Client: The target is thiamine diphosphokinase from Eubacteriales Family XIII. Incertae Sedis, possibly just one domain of it: MSKKCLIILSYVDHPSDRLLYQLTEDADYIICADGGQMIARNFNIIPDAVIGDFDSTTIDQRFDCLYITYPSEKDLTDAEASLNHAIEMNCDNITFYGGIGGRLDHMLGNISILSKFTERGITVRFMDDSNYLTMITNGSINLPNSRRYKYFGVVPYDSEAKGVTITGAKYELHNVDMKRTGTLGISNEITGSYARVTVKKGTLLIARSRDTEPQK

The starting minibinder is: MAKPKANIIIKDGNLFVVEVDPDGRVRPSGHVELRAPLSMPLDKIAEYVARAIRRNGKSLDDINSPSVDPDDPGLEEYLRRFLERLEELLRRR

Co-folded model of the target and the binder:
């Protein structure tokens, strides 16, 4: 049976209770990565584990849960260390709350985490109230329609993605080769209950989003 | 070349795994590898500790002999059961 993990990160753009509580209700295991424990505290969420770099003074914390330090020799980010812990807990469906926006180098690093673990067959995504990011390799994904994310985009991660098919969307594709230098796959919308995105060979970044500016 | 050791400490309703320098010094740079509340099931705590020991490149031989407050015989029996389970887990993996 699939086991779902929620990882609350330190950076969350305009965190709100609605998405976060839905994610906590859906999760079988909840991890806070470093400063993510402050977000959990502010929203009265009790995690199963906190991952970071602790000494005896900082561990005298108010959460009655597991605290783990990963070895500094590996130079892992708290996000990757948290994901490794989730895998040790037999989670195969990982949602990060946050990690989109803010410092661009951190966001680019999170895309590298997507790539590393997607290649290992772990389902990983990043979400906040405005944005959603995931990745597929040589496979398919169903994108449920959502009032939260009006648009979706599909971008090759490598120089090219072969055999891309998009159904259930405003702009459908059938067995098209997409190049990373193009913008063919953006600004799409789901028309029914689900859109389906398939790639025969290659890796796709899949982004979902909402307008951040009001339209007149 | 001495490898750092681990101390298992039970304090204030929590089990700690703390890395100790080869010369026996624990602080102030002592590193807490894990803290688990005793409210968690013993078997789960043992699993987490076994993973932490392995993750930090340690084995059974790298765990110092722990002790508990002699005025609390419940903690002594808990520690005995915990160590038995931990040894079993570390032998298998």
């Amino acid at each position: 049976m699939s086991k779902k993990c929620l990882i609350i990160l330190s950076y969350v753009d305009h965190p709100s209770d609605r998405l976060l509580y839905q994610l906590t209700e859906d999760a079988d295991y909840i991890i806070c990565a470093d400063g993510g424990q402050m977000i959990a505290r502010n929203f009265n969420i009790i995690p199963d584990a906190v991952i970071g770099d602790f000494d005896s003074t900082t561990i005298d914390q108010r959460f009655d849960c597991l605290y783990i330090t990963y070895p500094s020799e590996k130079d892992l980010t708290d996000a990757e260390a948290s994901l490794n812990h989730a895998i040790e807990m037999n989670c195969d469906n990982i949602t990060f709350y946050g990690g989109i926006g803010g410092r661009l180098d951190h966001m680019l690093g999170n895309i590298s985490i997507l790539s590393k673990f997607t290649e290992r067959g772990i389902t990983v995504r990043f979400m906040d109230d405005s944005n959603y990011l995931t990745m597929i390799t040589n496979g398919s994904i169903n994108l449920p329609n959502s009032r939260r994310y009006k648009y979706f985009g599909v971008v090759p991660y490598d120089s090219e993605a072969k055999g891309v098919t998009i159904t259930g969307a405003k702009y459908e594709l059938h067995n098209v080769d997409m190049k990373r230098t193009g913008t063919l796959g953006i600004s799409n919308e789901i028309t029914g209950s689900y859109a389906r995105v398939t790639v025969k060979k290659g890796t796709l970044l899949i982004a979902r989003s909402r307008d951040t500016e009001p339209q007149k | 070349m001495a490898k750092p050791k681990a101390n298992i400490i039970i304090k204030d309703g929590n089990l700690f795994v703390v890395e100790v320098d080869p010369d026996g010094r624990v602080r102030p740079s002592g590193h807490v590898e894990l803290r688990a509340p005793l409210s968690m099931p013993l078997d789960k705590i043992a699993e987490y500790v076994a993973r932490a020991i392995r993750r930090n490149g340690k084995s059974l031989d790298d765990i110092n002999s722990p002790s508990v407050d002699p005025d609390d015989p419940g903690l002594e029996e808990y520690l005995r059961r915990f160590l038995e389970r931990l040894e079993e887990l570390l032998r298998r993996r």

Where do they meet?

Consultant: Binder residues 33 to 37 run beside the target's Leu66 to Thr69 strand, pairing backbones. The first binder helix faces target Pro71, Glu88 and Met89, while binder loops reach target Asp55 and Asp64. All structures and outcomes here are computed predictions, not assay measurements.

Client: In the first round, are binder swaps Arg35 to Met and Tyr48 to His likely to hurt the interaction?

Consultant: No, they should help, and this becomes the incumbent, our best design so far. Met35 gives up arginine's hydrogen bonds to the backbone of target Phe63 and Cys65, but keeps its pairing with Tyr67 and meets Arg62. His48, like tyrosine, rests against target Leu66 and Met89. This round cannot apportion credit.

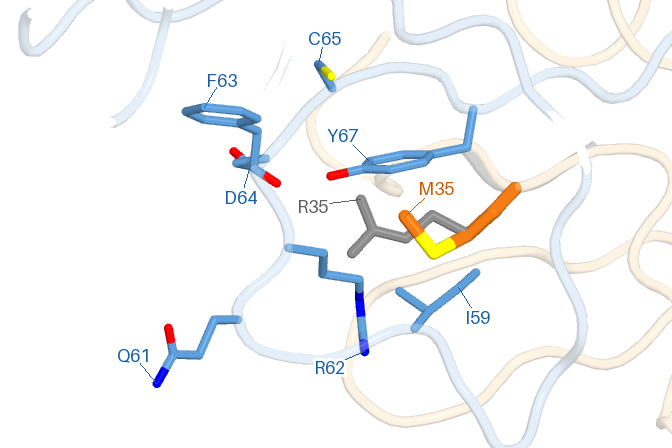
Arg35 to Met near target Arg62 and Tyr67, with the old side chain gray, the new orange and target residues blue. Dashes in these pictures mark polar contacts in a single prediction; the text follows the consensus of the predictions, so the two can differ.

Client: Would Ser29 to Asp with Leu75 to Trp mature affinity?

Consultant: No, predicted affinity stays about flat, so the incumbent stands. Loop residue Ser29 lies against target Asp55, whereas aspartate only grazes Asp55 and Ser56. Position 75, in the second helix, makes no lasting contact either way.

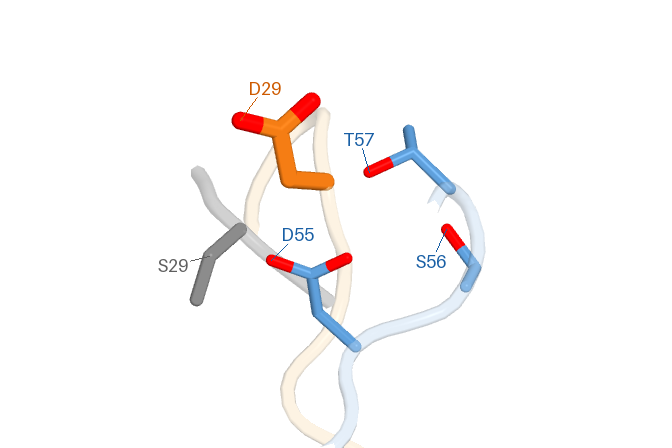
Ser29 to Asp beside target Asp55, Ser56 and Thr57.

Client: With Asp12 to Glu, is the complex more or less stable?

Consultant: About equally stable in the model, and we leave it out. This loop swap keeps the charge and loses only a faint touch on target Arg62.

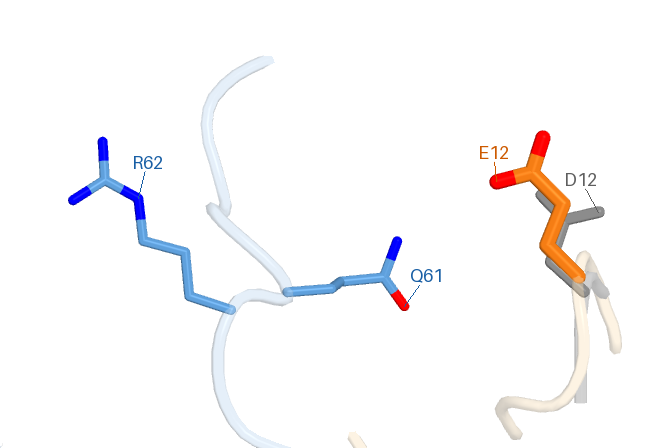
Asp12 to Glu near target Gln61 and Arg62.

Client: Is Arg55 to Tyr likely to hurt?

Consultant: Yes, it likely does. From the first helix, Arg55 lies against target Tyr70 and Pro71 and forms a salt bridge with Glu88. Tyrosine keeps Tyr70 and hydrogen-bonds to Glu88, but loses Pro71 and the charge pairing.

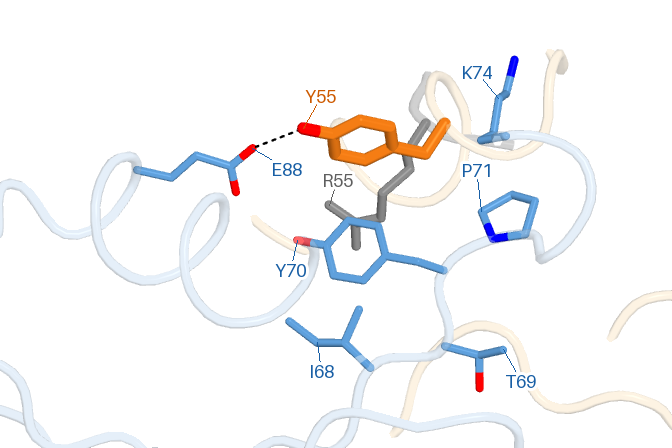
Arg55 to Tyr among target Tyr70, Pro71 and Glu88.

Client: Would Arg55 to Phe mature affinity?

Consultant: No, it erodes predicted affinity. The ring contacts target Tyr70, Pro71 and Lys74 but offers Glu88 nothing. Both aromatics lack the salt bridge, suggesting that charge matters here, so arginine stays.

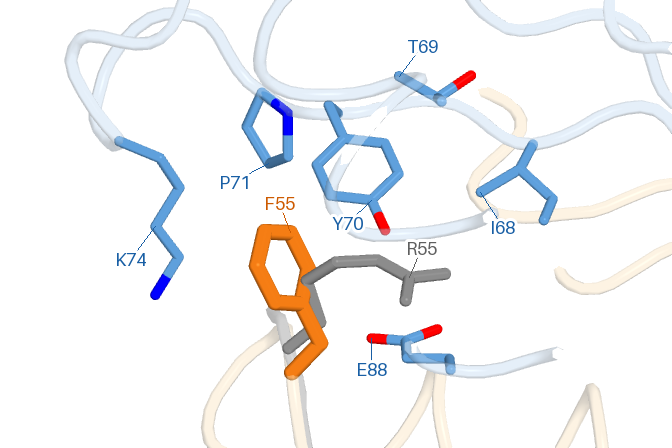
Arg55 to Phe with target Tyr70, Pro71, Lys74 and Glu88.

Client: How does Ser39 to Tyr affect the complex's stability?

Consultant: The complex is predicted to be less stable, so we keep serine. In the incumbent, this loop residue only brushes target Asp64. Tyrosine leans on Asp64 and hydrogen-bonds to its backbone, so the contacts don't explain the loss.

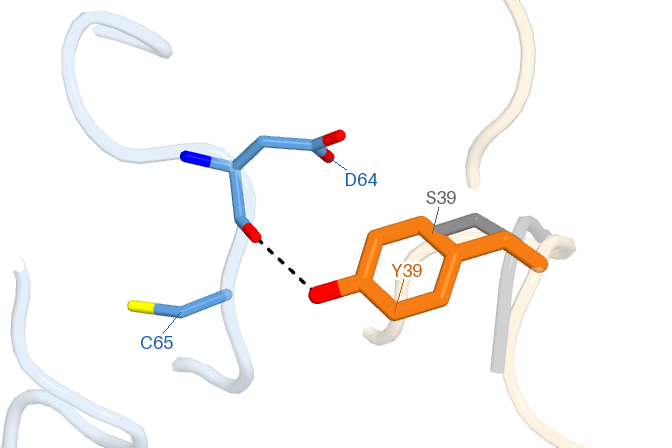
Ser39 to Tyr beside target Asp64 and Cys65.

Client: Could Arg92 to Glu harm the interaction?

Consultant: No, it probably stays the same, as does the incumbent. The charge reverses on the second helix, where neither residue steadily engages the target.

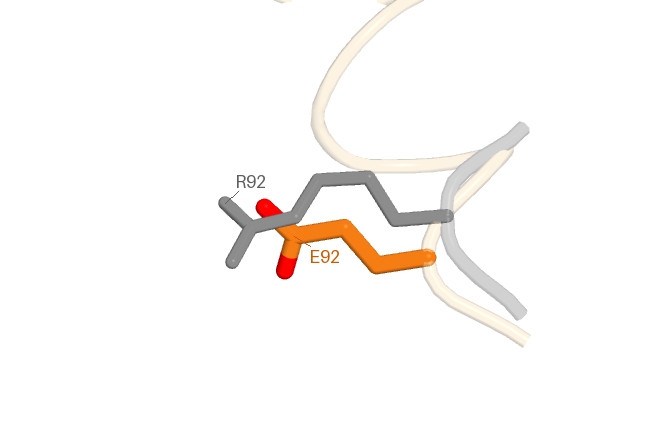
Arg92 to Glu, with no target residue close enough to draw.

Client: Would Gly30 to Ser with Glu33 to Ile count as affinity-maturing?

Consultant: Yes, predicted affinity rises, giving a new incumbent. Ser30 loses glycine's backbone bond to target Ser56 and only skims that loop. Ile33 keeps the backbone pairing with target Thr69. Binder Asn14 and His31 gain hydrogen bonds to target Gln61 and Asp55 respectively, while binder Val32 shifts from Asp55 and Ser56 to Thr57. That resettling may explain the gain, as may shedding a negative charge near an acidic loop; neither swap is isolated.

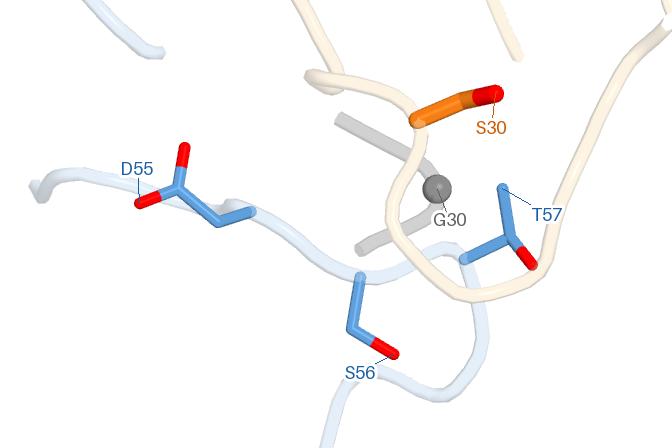
Gly30 to Ser beside target Asp55, Ser56 and Thr57.

Client: Does Arg51 to Leu leave the complex more or less stable?

Consultant: More stable, by prediction, and it joins the incumbent. This first-helix arginine only grazes target Glu88 and Met89, and leucine only Met89. A nonpolar side chain may suit the methionine, but such faint contacts explain little.

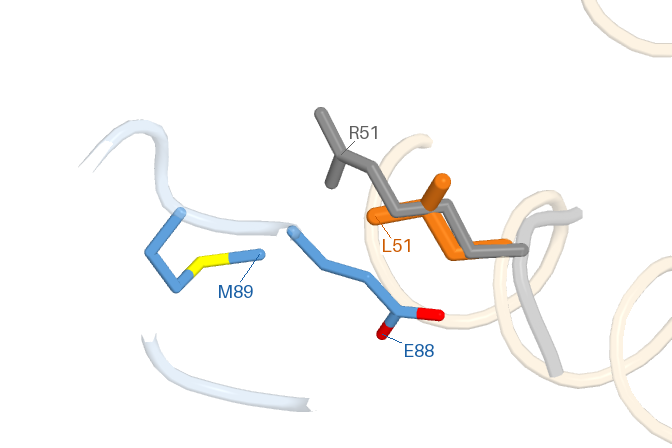
Arg51 to Leu near target Glu88 and Met89.

Client: Is reverting Met35 to Arg likely to hurt?

Consultant: Yes, the predicted loss is large, and methionine stays. Met35 now nestles against target Ile59, Gln61 and Tyr67. Arginine regains its bonds to the Phe63 and Cys65 backbone but loses Ile59, and binder Lys11 and Arg55 lose their hydrogen bonds to target Thr57 and Tyr70 respectively. This partly greasy patch seems to prefer an uncharged, hydrophobic chain.

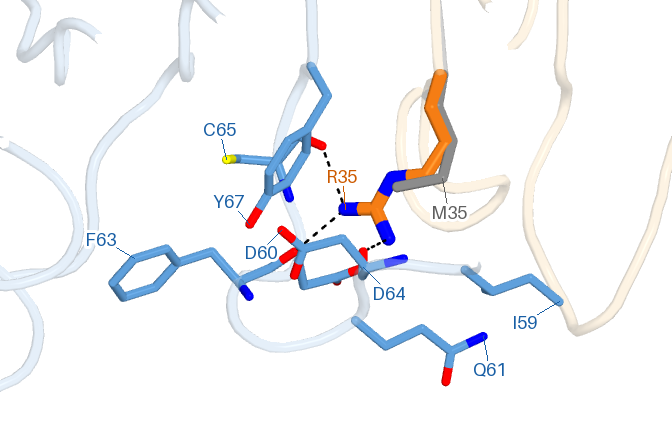
Met35 to Arg among target Ile59, Gln61, Phe63, Cys65 and Tyr67.

Client: Would His31 to Glu with Asn56 to Phe mature affinity?

Consultant: No, computed affinity erodes, and we take neither. Loop residue His31 hydrogen-bonds to target Asp55; glutamate loses that bond and sits near the like-charged Asp53. On the helix, Phe56 spreads over target Thr69, Tyr70 and Pro71, where asparagine only brushes Pro71. Repulsion may outweigh that added contact, though the effects are entangled.

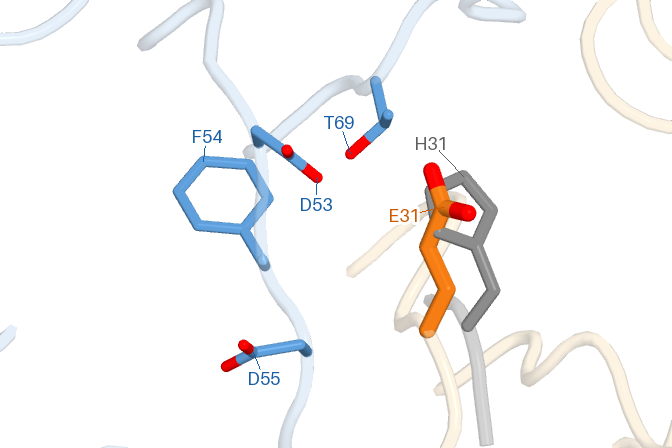
His31 to Glu near target Asp53, Asp55 and Thr69.

Client: What do Leu34 to Met and Arg55 to Pro do to stability?

Consultant: The modelled complex is far less stable, so both are dropped. Strand residue 34 trades target Ile68 for Leu66. Pro55 loses arginine's hold on target Tyr70, Pro71 and Glu88, and may disturb the helix. Given the earlier swaps there, proline is the likelier cause, though Met34 may contribute.

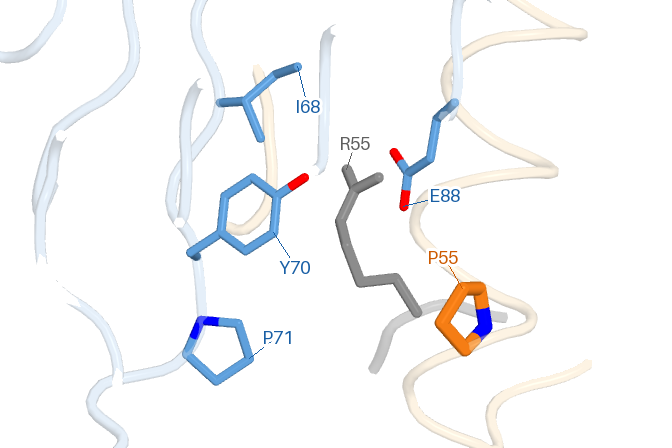
Arg55 to Pro near target Tyr70, Pro71 and Glu88.

Client: Are Leu51 to Arg and Asp72 to Phe likely to hurt?

Consultant: Yes, they likely do, and the incumbent holds. Arg51 leaves target Met89 for Glu88 without forming a salt bridge, while loop position 72 stays out of steady contact. This fits the earlier preference for leucine, although Phe72 could act indirectly.

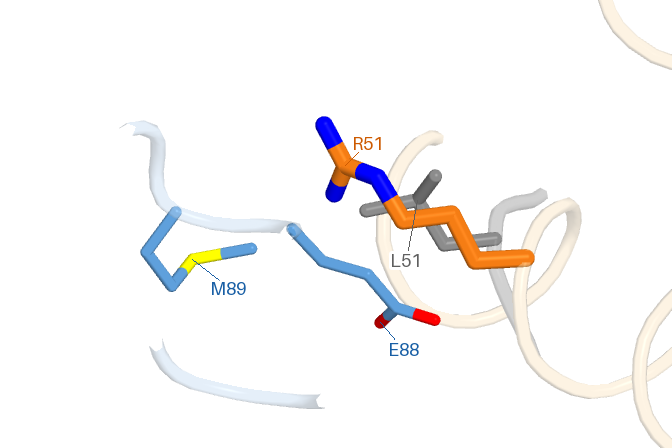
Leu51 to Arg beside target Glu88 and Met89.

Client: Is Ala52 to Ser affinity-maturing?

Consultant: No, it lowers predicted affinity, so alanine remains. Alanine has no lasting target contact; serine grazes target Ile68, and binder Lys11 loses its bond to Thr57. Serine's weaker taste for helices might matter, but the contacts leave the cause unclear.

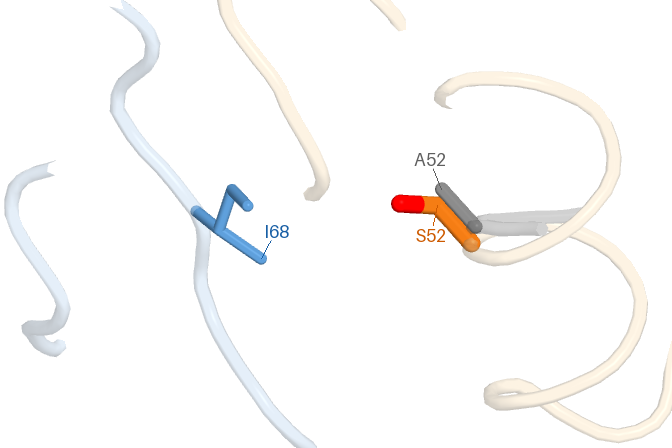
Ala52 to Ser near target Ile68.

Client: With Ala2 to Glu and His31 to Glu, is the complex more or less stable?

Consultant: Less stable in the prediction, and neither carries forward. Position 2 has no steady target contact before or after. Glu31 again trades the bond to target Asp55 for closeness to Asp53, making it the main suspect.

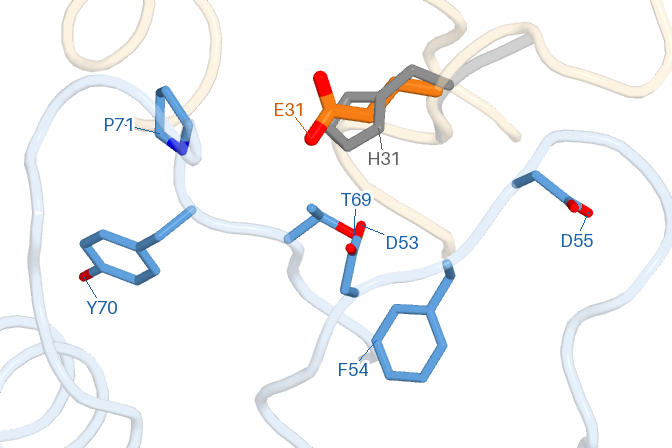
His31 to Glu with target Asp53, Phe54, Asp55 and Thr69.

Client: Is His31 to Glu alone likely to hurt?

Consultant: Yes, it likely hurts by itself, so histidine stays. Contact with target Thr69 survives, but the Asp55 bond goes, and binder Lys11 and Pro28 lose their bonds to the Thr57 backbone. Repulsion from Asp53 plausibly unsettles this region.

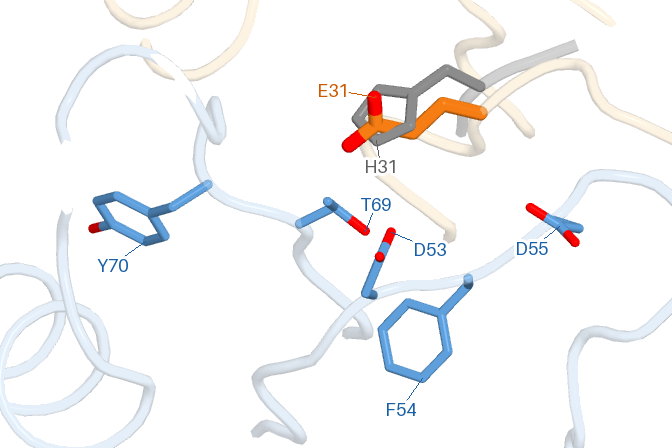
His31 to Glu beside target Asp53, Asp55, Thr69 and Tyr70.

Client: Which design is best overall?

Consultant: The incumbent with Ser30, Ile33, Met35, His48 and Leu51. It is predicted to bind far better than the start, with a confidently modelled interface: MAKPKANIIIKDGNLFVVEVDPDGRVRPSSHVILMAPLSMPLDKIAEHVALAIRRNGKSLDDINSPSVDPDDPGLEEYLRRFLERLEELLRRR

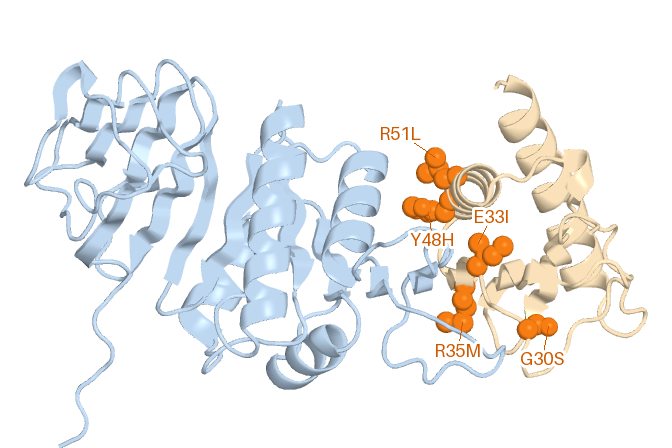
The final complex, target pale blue and binder pale orange, with side chains that differ from the start as orange spheres.

Client: So what does this target want from a binder?

Consultant: The predictions favor backbone pairing from binder positions 33 and 35 to target Thr69 and Tyr67, with hydrophobic Met35 against Ile59 and Tyr67. They favor positively charged Arg55 reaching target Glu88, and His31 hydrogen-bonding to Asp55. Leucine is preferred at 51, and the small Ser39 and Ala52 are worth keeping. Binder Leu34, Met40 and His48 cover the target's nonpolar Ile68, Leu66 and Met89, while Lys11 and Pro28 hold the Thr57 backbone, though none of those is tested alone.

They disfavor arginine at 35 or 51, glutamate at 31, tyrosine at 39, serine at 52, and aromatics or probably proline at 55. Extra contact alone does not guarantee a predicted gain; the chemistry has to suit the patch.